# Side-chain requirements of a minibinder against putative actin-depolymerizing factor 11

The target was putative actin-depolymerizing factor 11 from Mesangiospermae, taken as the sequence: MVLHDDCKLTFLELKERRTFRSIVYKIEDNMQVIVEKHHYKKMHGEREQSYEEFANSLPADECRYAILDIEFVPGERKICFIAWSPSTAKMRKKMIYSSTKDRFKRELDGIQVEFHATDLTDISLDAIRRRIN

The starting design was a 94-residue minibinder with the sequence: SLLRMIRRLRRRVARYRSRSREVQRILDELLPVVERVERATETEEQKRLVVEGIEVALRLSDLEQRGELSPADAAILQAVVQALVNISNSFARQ

The predicted pose of the binder on its target:
Amino acid sequence: MVLHDDCKLTFLELKERRTFRSIVYKIEDNMQVIVEKHHYKKMHGEREQSYEEFANSLPADECRYAILDIEFVPGERKICFIAWSPSTAKMRKKMIYSSTKDRFKRELDGIQVEFHATDLTDISLDAIRRRIN
Amino acid sequence: SLLRMIRRLRRRVARYRSRSREVQRILDELLPVVERVERATETEEQKRLVVEGIEVALRLSDLEQRGELSPADAAILQAVVQALVNISNSFARQ
């Protein structure tokens, strides 16, 4: 596993400055983990609209890692790590993401909750709320 | 049952014999890793060993990508991979 410098820098900006609400990471064919995309925290946007932007960014048939900054109760934010592994993803990719996950997570200090998701129902707002309460 | 999944994988690998020397060498390398997963008592050790098992299984996957697996070898690879991925995923669930 090789980490592009942006992986940690983007995570720190989410964690320390709260600039981003979410980050999506991808493992490239050369085994480098990169930031594929990120989504800005909107000051006045509704939570559901911001969540849908994140959820729509997850491919239906490919694996990803993601970070989601979520705050159901003011002042009680949680940094969630999501291992996105849809059932239609290639099995070789599922192996690579499963074997890389813990090493990658160790580079991101401050993750509070981890989800394994094979479809969006595993990480719906209700599912996340139930897990972090 | 995590332990049941691990034991099933061990038995499947231990019983299978490939007609390919290369495939059999990889499976012979995989078996002691699975045995160590079965005996491990700490979750962090289990996770590390499962990662090692997946890395061994990726060598079989490399052969599959090159079209070098018999149908029987491809079936064992599929079973091994599915089991290892399921075991790995169980560590993420409470």

Nothing was measured in the laboratory: every structure was predicted, and every effect was judged from the computed interface.

In the starting complex, binder helices 3 and 4 lay against a mostly helical site on the target. On helix 3, Val51, Ile54 and Leu58 together covered target Met95, Ile96 and Ser99, while Ser61, Asp62 and Gln65 gathered around target Arg92. Binder Lys47 formed a salt bridge with target Asp102, which also had the like-charged binder Glu44 nearby. On helix 4, Val81 and Val85 rested on the patch formed by target Met91, Lys94 and Met95, and Asn89 reached His116 on a strand of the target.

Each variant was made from, and compared with, the current lead, meaning the best design up to that point.

## The polar contacts with target Arg92 and His116

The S61E variant, altered in helix 3, was predicted to bind far less strongly than the starting design. Ser61 had formed a hydrogen bond with target Arg92, but with glutamate there the binder could not be placed reliably. Although a carboxylate complements arginine in charge, the longer side chain may not have fitted the space that serine occupied.

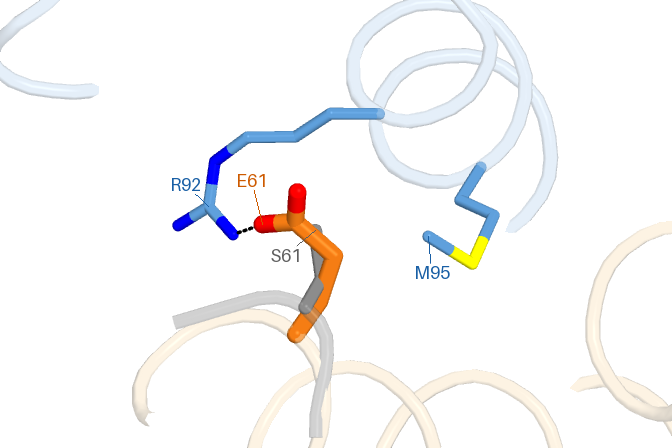
S61E is shown beside target Arg92 and Met95, with the old side chain in gray, the new one in orange and the target residues in blue. The close-ups each come from a single predicted structure, whose polar contacts are dashed; some don't hold up in repeat predictions, and the text doesn't count them.

D62A, one position along, presumably made the binder inferior to the current lead in modelled binding. The aspartate had formed a salt bridge with target Arg92, which alanine only grazed. Loss of that charge pair was the likely cost.

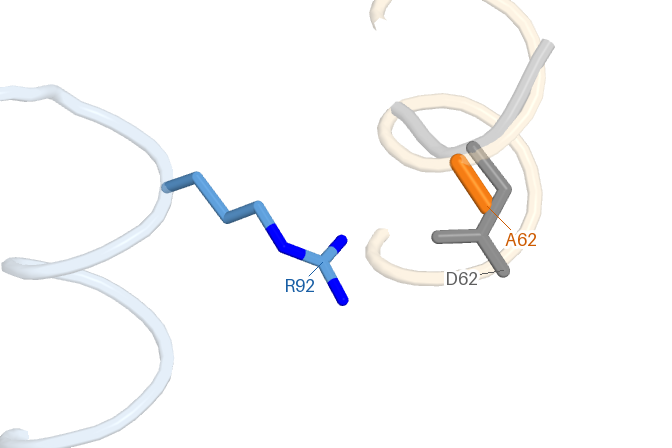
Binder mutation D62A is shown with target Arg92.

Given Q65W, a turn further along helix 3, binding was expected to be greatly diminished. Gln65 had lain against target Arg92 and hydrogen-bonded to it, whereas the variant yielded no trustworthy complex. The large, rigid indole was perhaps hard to accommodate in this polar cluster.

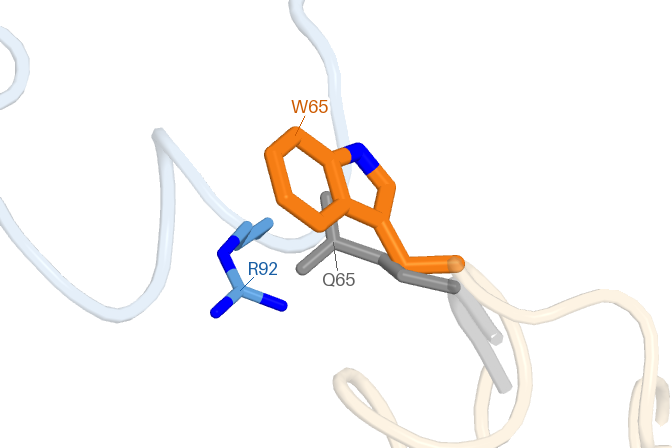
Binder mutation Q65W is shown with target Arg92.

For N89R, in helix 4, the predicted interface was worse than that of the current lead. Asn89 had both packed against target His116 and formed a hydrogen bond with it; arginine kept only the packing. The mutation thus introduced a long, charged side chain with no evident polar partner, which may explain the decline.

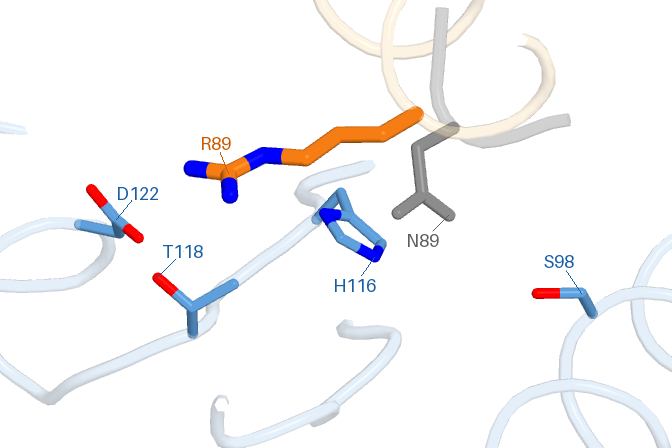
Binder mutation N89R is shown among target Ser98, His116, Thr118 and Asp122.

## The target helix and the binder's C-terminal end

When the helix 4 variant V81L was assessed, its predicted binding fell far below that of the current lead. Val81 had nestled against target Met91 and Met95, but no dependable binding arrangement emerged with leucine. Since both residues are hydrophobic, the extra bulk or different branching of leucine was the probable difficulty.

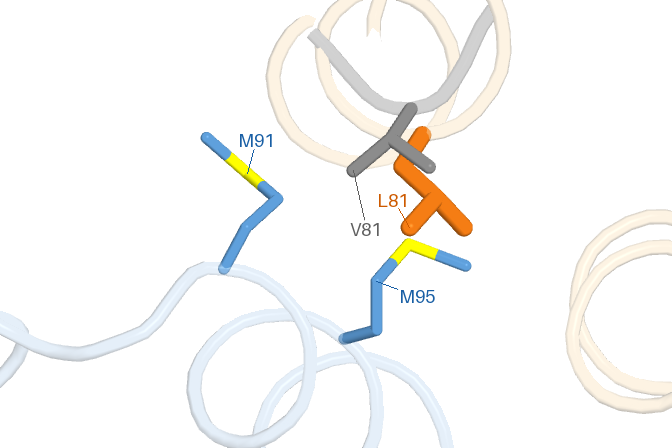
Binder mutation V81L is shown with target Met91 and Met95.

In terms of computed binding, Q65E left the binder on par with the current lead. Glutamate still lay along target Arg92, although the hydrogen bond made by glutamine was gone. That bond therefore seemed dispensable when a polar side chain of similar size took over. Like other neutral mutations, Q65E was not carried forward.

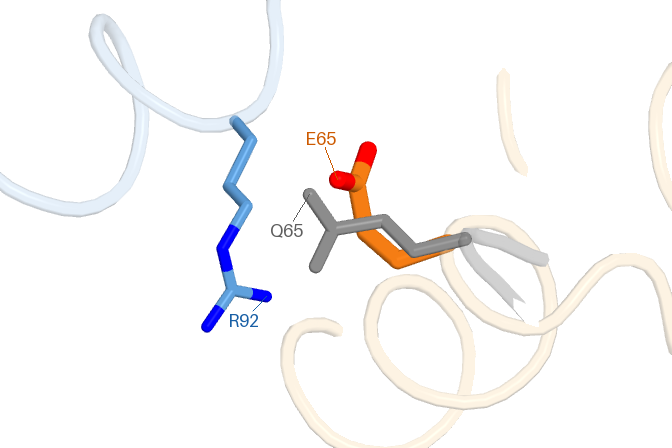
Binder mutation Q65E is shown with target Arg92.

With Q94D, at the binder's C-terminus, binding was expected to be unaltered. Neither glutamine nor aspartate kept a lasting contact with the target from this position beyond helix 4, so the added charge apparently had little to act on.

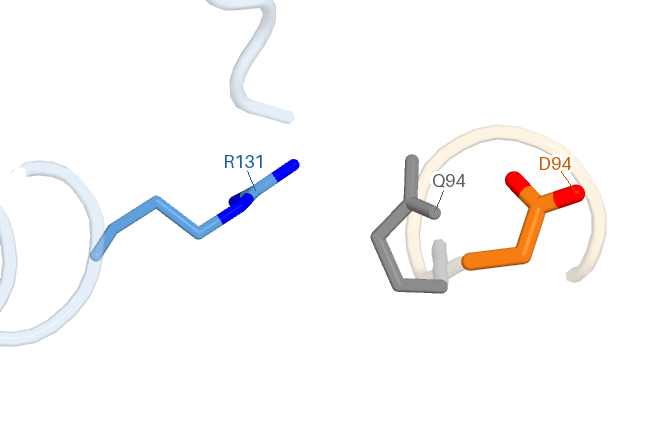
Binder mutation Q94D is shown with target Arg131.

The modelled interface of S61Q was far worse than that of the current lead, which was still the starting design. Where serine had hydrogen-bonded to target Arg92, glutamine left the binder's placement uncertain. Because this neutral residue fared much as glutamate had, size seemed a better explanation than charge at position 61.

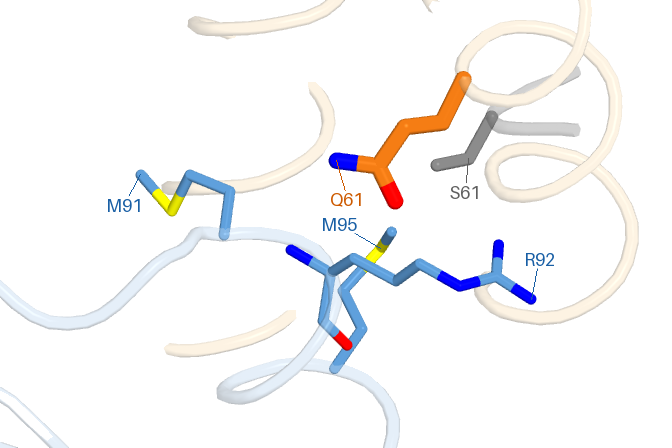
Binder mutation S61Q is shown with target Met91, Arg92 and Met95.

The R93N variant, changed near the end of helix 4, was predicted to bind more strongly than the current lead. Arginine and asparagine each made only marginal contact with target His116, so the contacts did not explain the gain. The variant became the current lead, and Asn93 was carried forward.

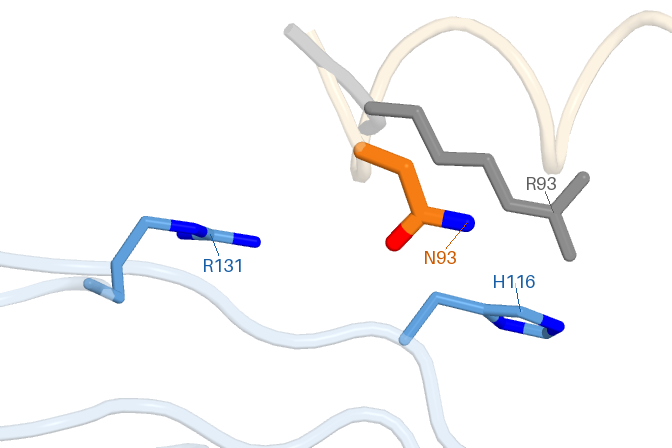
Binder mutation R93N is shown with target His116 and Arg131.

## Helix 4 against the target strand and methionines

A92I, added next to Asn93, appeared to make the binder inferior to the current lead in predicted binding. Ala92 had only brushed target Lys101, Glu114, His116 and Arg131. Isoleucine packed against target Lys101, Glu114, Phe115 and His116, and a backbone hydrogen bond to Arg131 formed, yet binder Leu58 lost its contact with target Ile96. The larger residue may have shifted the binder, gaining local contacts at the expense of the fit of helix 3.

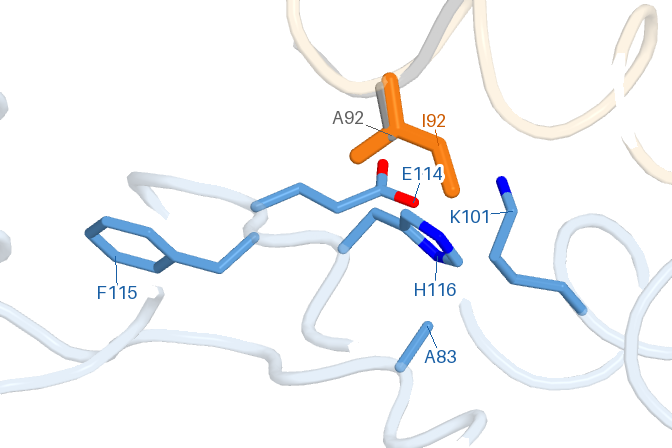
Binder mutation A92I is shown with target Ala83, Lys101, Glu114, Phe115 and His116.

Given V81G, binding was expected to be greatly improved. Valine had pressed on target Met91 and Met95, which glycine scarcely reached, but the neighbouring binder Gln82 now packed against Met91 and hydrogen-bonded to target Lys94. Glycine usually destabilizes a helix; here, removing the side chain plausibly let helix 4 settle closer to the target, a reading consistent with the poor result for leucine. The design carrying R93N and V81G became the current lead.

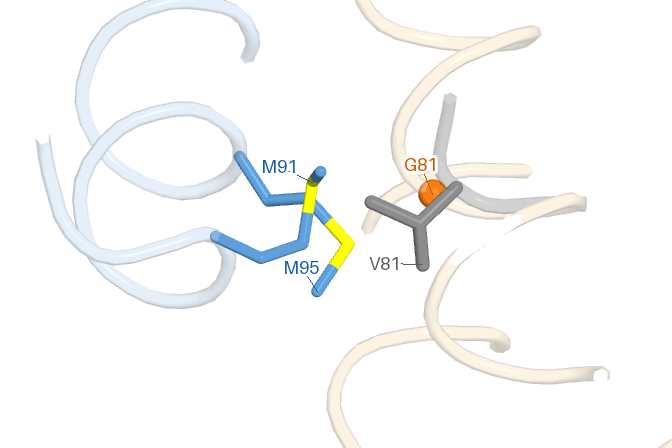
Binder mutation V81G is shown with target Met91 and Met95.

When N89R was made in this new background, the predicted interface was about equal to that of the current lead. Arginine again kept the packing against target His116 and gave up the hydrogen bond. This time it also formed a salt bridge with target Asp122, and binder Ala92 came to rest on His116. These additions may have offset the cost seen earlier, illustrating how a mutation's effect can depend on the rest of the design.

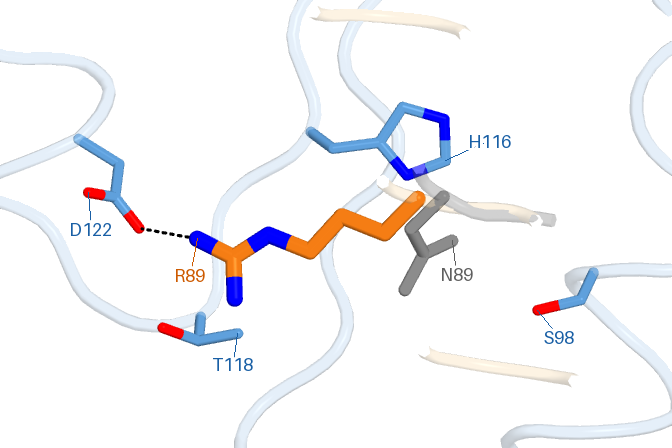
Binder mutation N89R is shown with target Ser98, His116, Thr118 and Asp122.

## The surface around target Ser98 and His116

The I54E variant, altered in helix 3, was computed to bind about as strongly as the current lead. In that lead, Ile54 covered target Met95, Ser98 and Ser99. Glutamate relinquished Met95 but stayed against both serines, forming hydrogen bonds to Ser98 and the backbone of Ser99. In addition, binder Ala57 met target Met95, and binder Ser88 hydrogen-bonded to target Ser98. Polar contacts suited to the serines seemed to balance the lost hydrophobic packing, and Ile54 was retained.

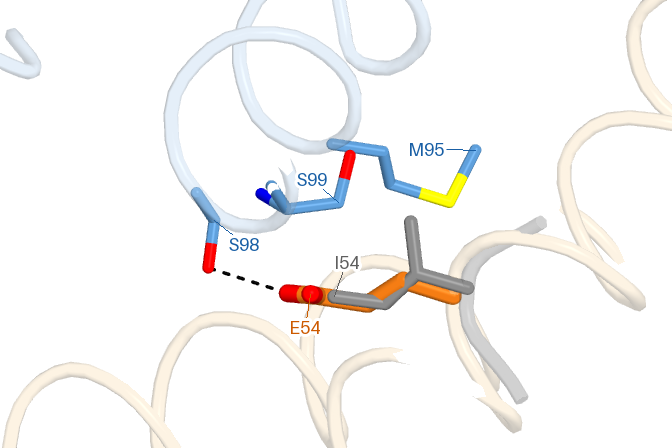
Binder mutation I54E is shown with target Met95, Ser98 and Ser99.

In terms of predicted binding, N89A made the binder superior to the current lead. Alanine remained against target His116 without the hydrogen bond that asparagine had supplied. A polar group must shed water to form such a bond, so its net value may have been small, whereas alanine is compact and favors a helix. Arginine had also lacked the bond but brought no gain, perhaps because of its length and charge. N89A joined R93N and V81G in the current lead.

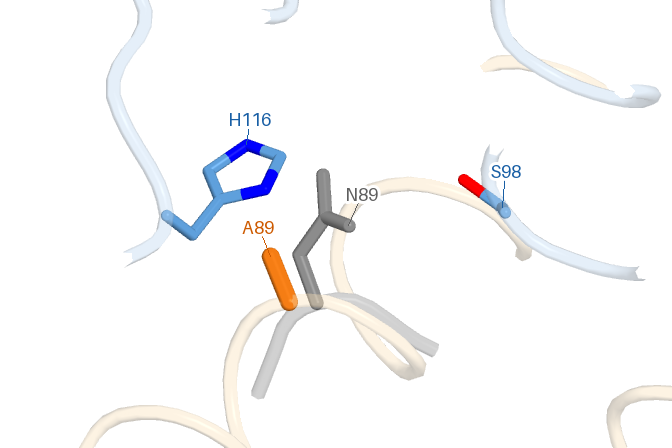
Binder mutation N89A is shown with target Ser98 and His116.

## Helix 3 against target Met95 and Arg92

With A57S, the expected binding was essentially unchanged. Both alanine and serine sat at the fringe of target Met95, and the added hydroxyl found no hydrogen-bonding partner on the target. Ala57 was kept.

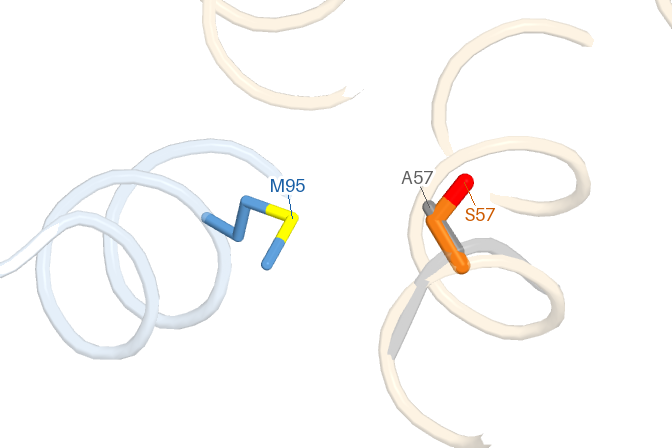
Binder mutation A57S is shown with target Met95.

For Q65D, the computed interface was likely equal to that of the current lead. Aspartate replaced the hydrogen bond and packing of glutamine with a salt bridge to target Arg92, while binder Leu58 and Ser61 gained packing against the same arginine. One way of holding Arg92 had apparently been exchanged for a comparable one, and Gln65 stayed.

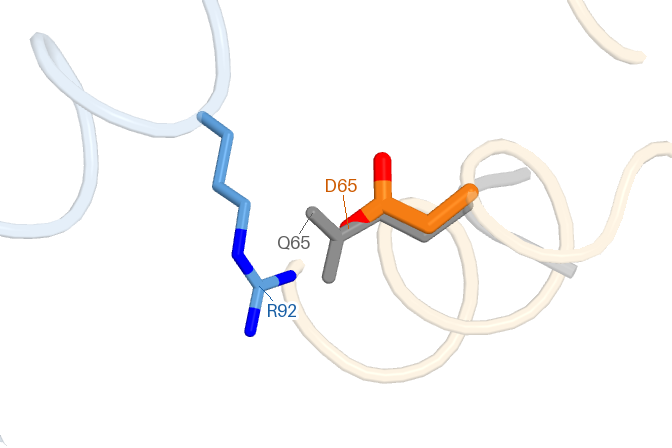
Binder mutation Q65D is shown with target Arg92.

## The interface as a whole

The best design overall carried V81G, N89A and R93N. Its complex was modelled with confidence, and it was predicted to bind far better than the starting design.

Its sequence was: SLLRMIRRLRRRVARYRSRSREVQRILDELLPVVERVERATETEEQKRLVVEGIEVALRLSDLEQRGELSPADAAILQAVGQALVNISASFANQ

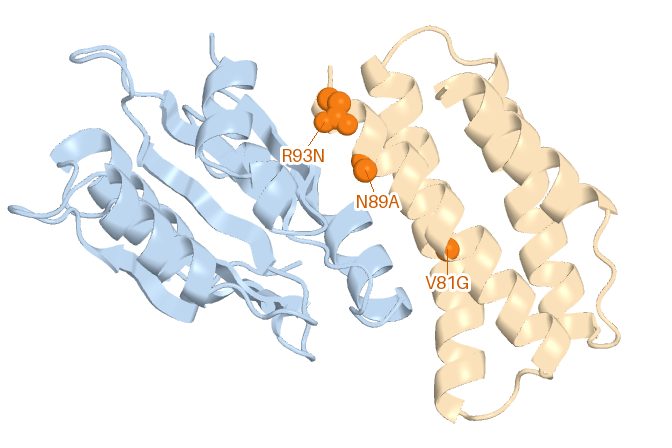
The whole final complex is shown with the target in pale blue, the binder in pale orange and the side chains that differ from the start as orange spheres.

Taken together, the predictions favored a binder that surrounded target Arg92 with polar side chains of suitable size: a small serine at position 61, an aspartate at 62, and glutamine or an acidic residue at 65. Binder Val51, Ile54, Leu58 and Val85 supplied the packing around target Met95 and Ser99. Of these, only position 54 was varied, and it also accepted a hydrogen-bonding glutamate.

Along helix 4, the predictions favored small residues. Glycine at 81 left binder Gln78 and Gln82 to contact target Met91, alanine at 89 sufficed against target His116, and alanine at 92 met target Glu114 and Arg131. Asparagine was preferred to arginine at 93, for no evident structural reason. The changes to avoid were removing the acid at 62 and adding bulk at 61, 65, 81 or 92, even where the larger side chain offered a complementary charge or more contact with the target.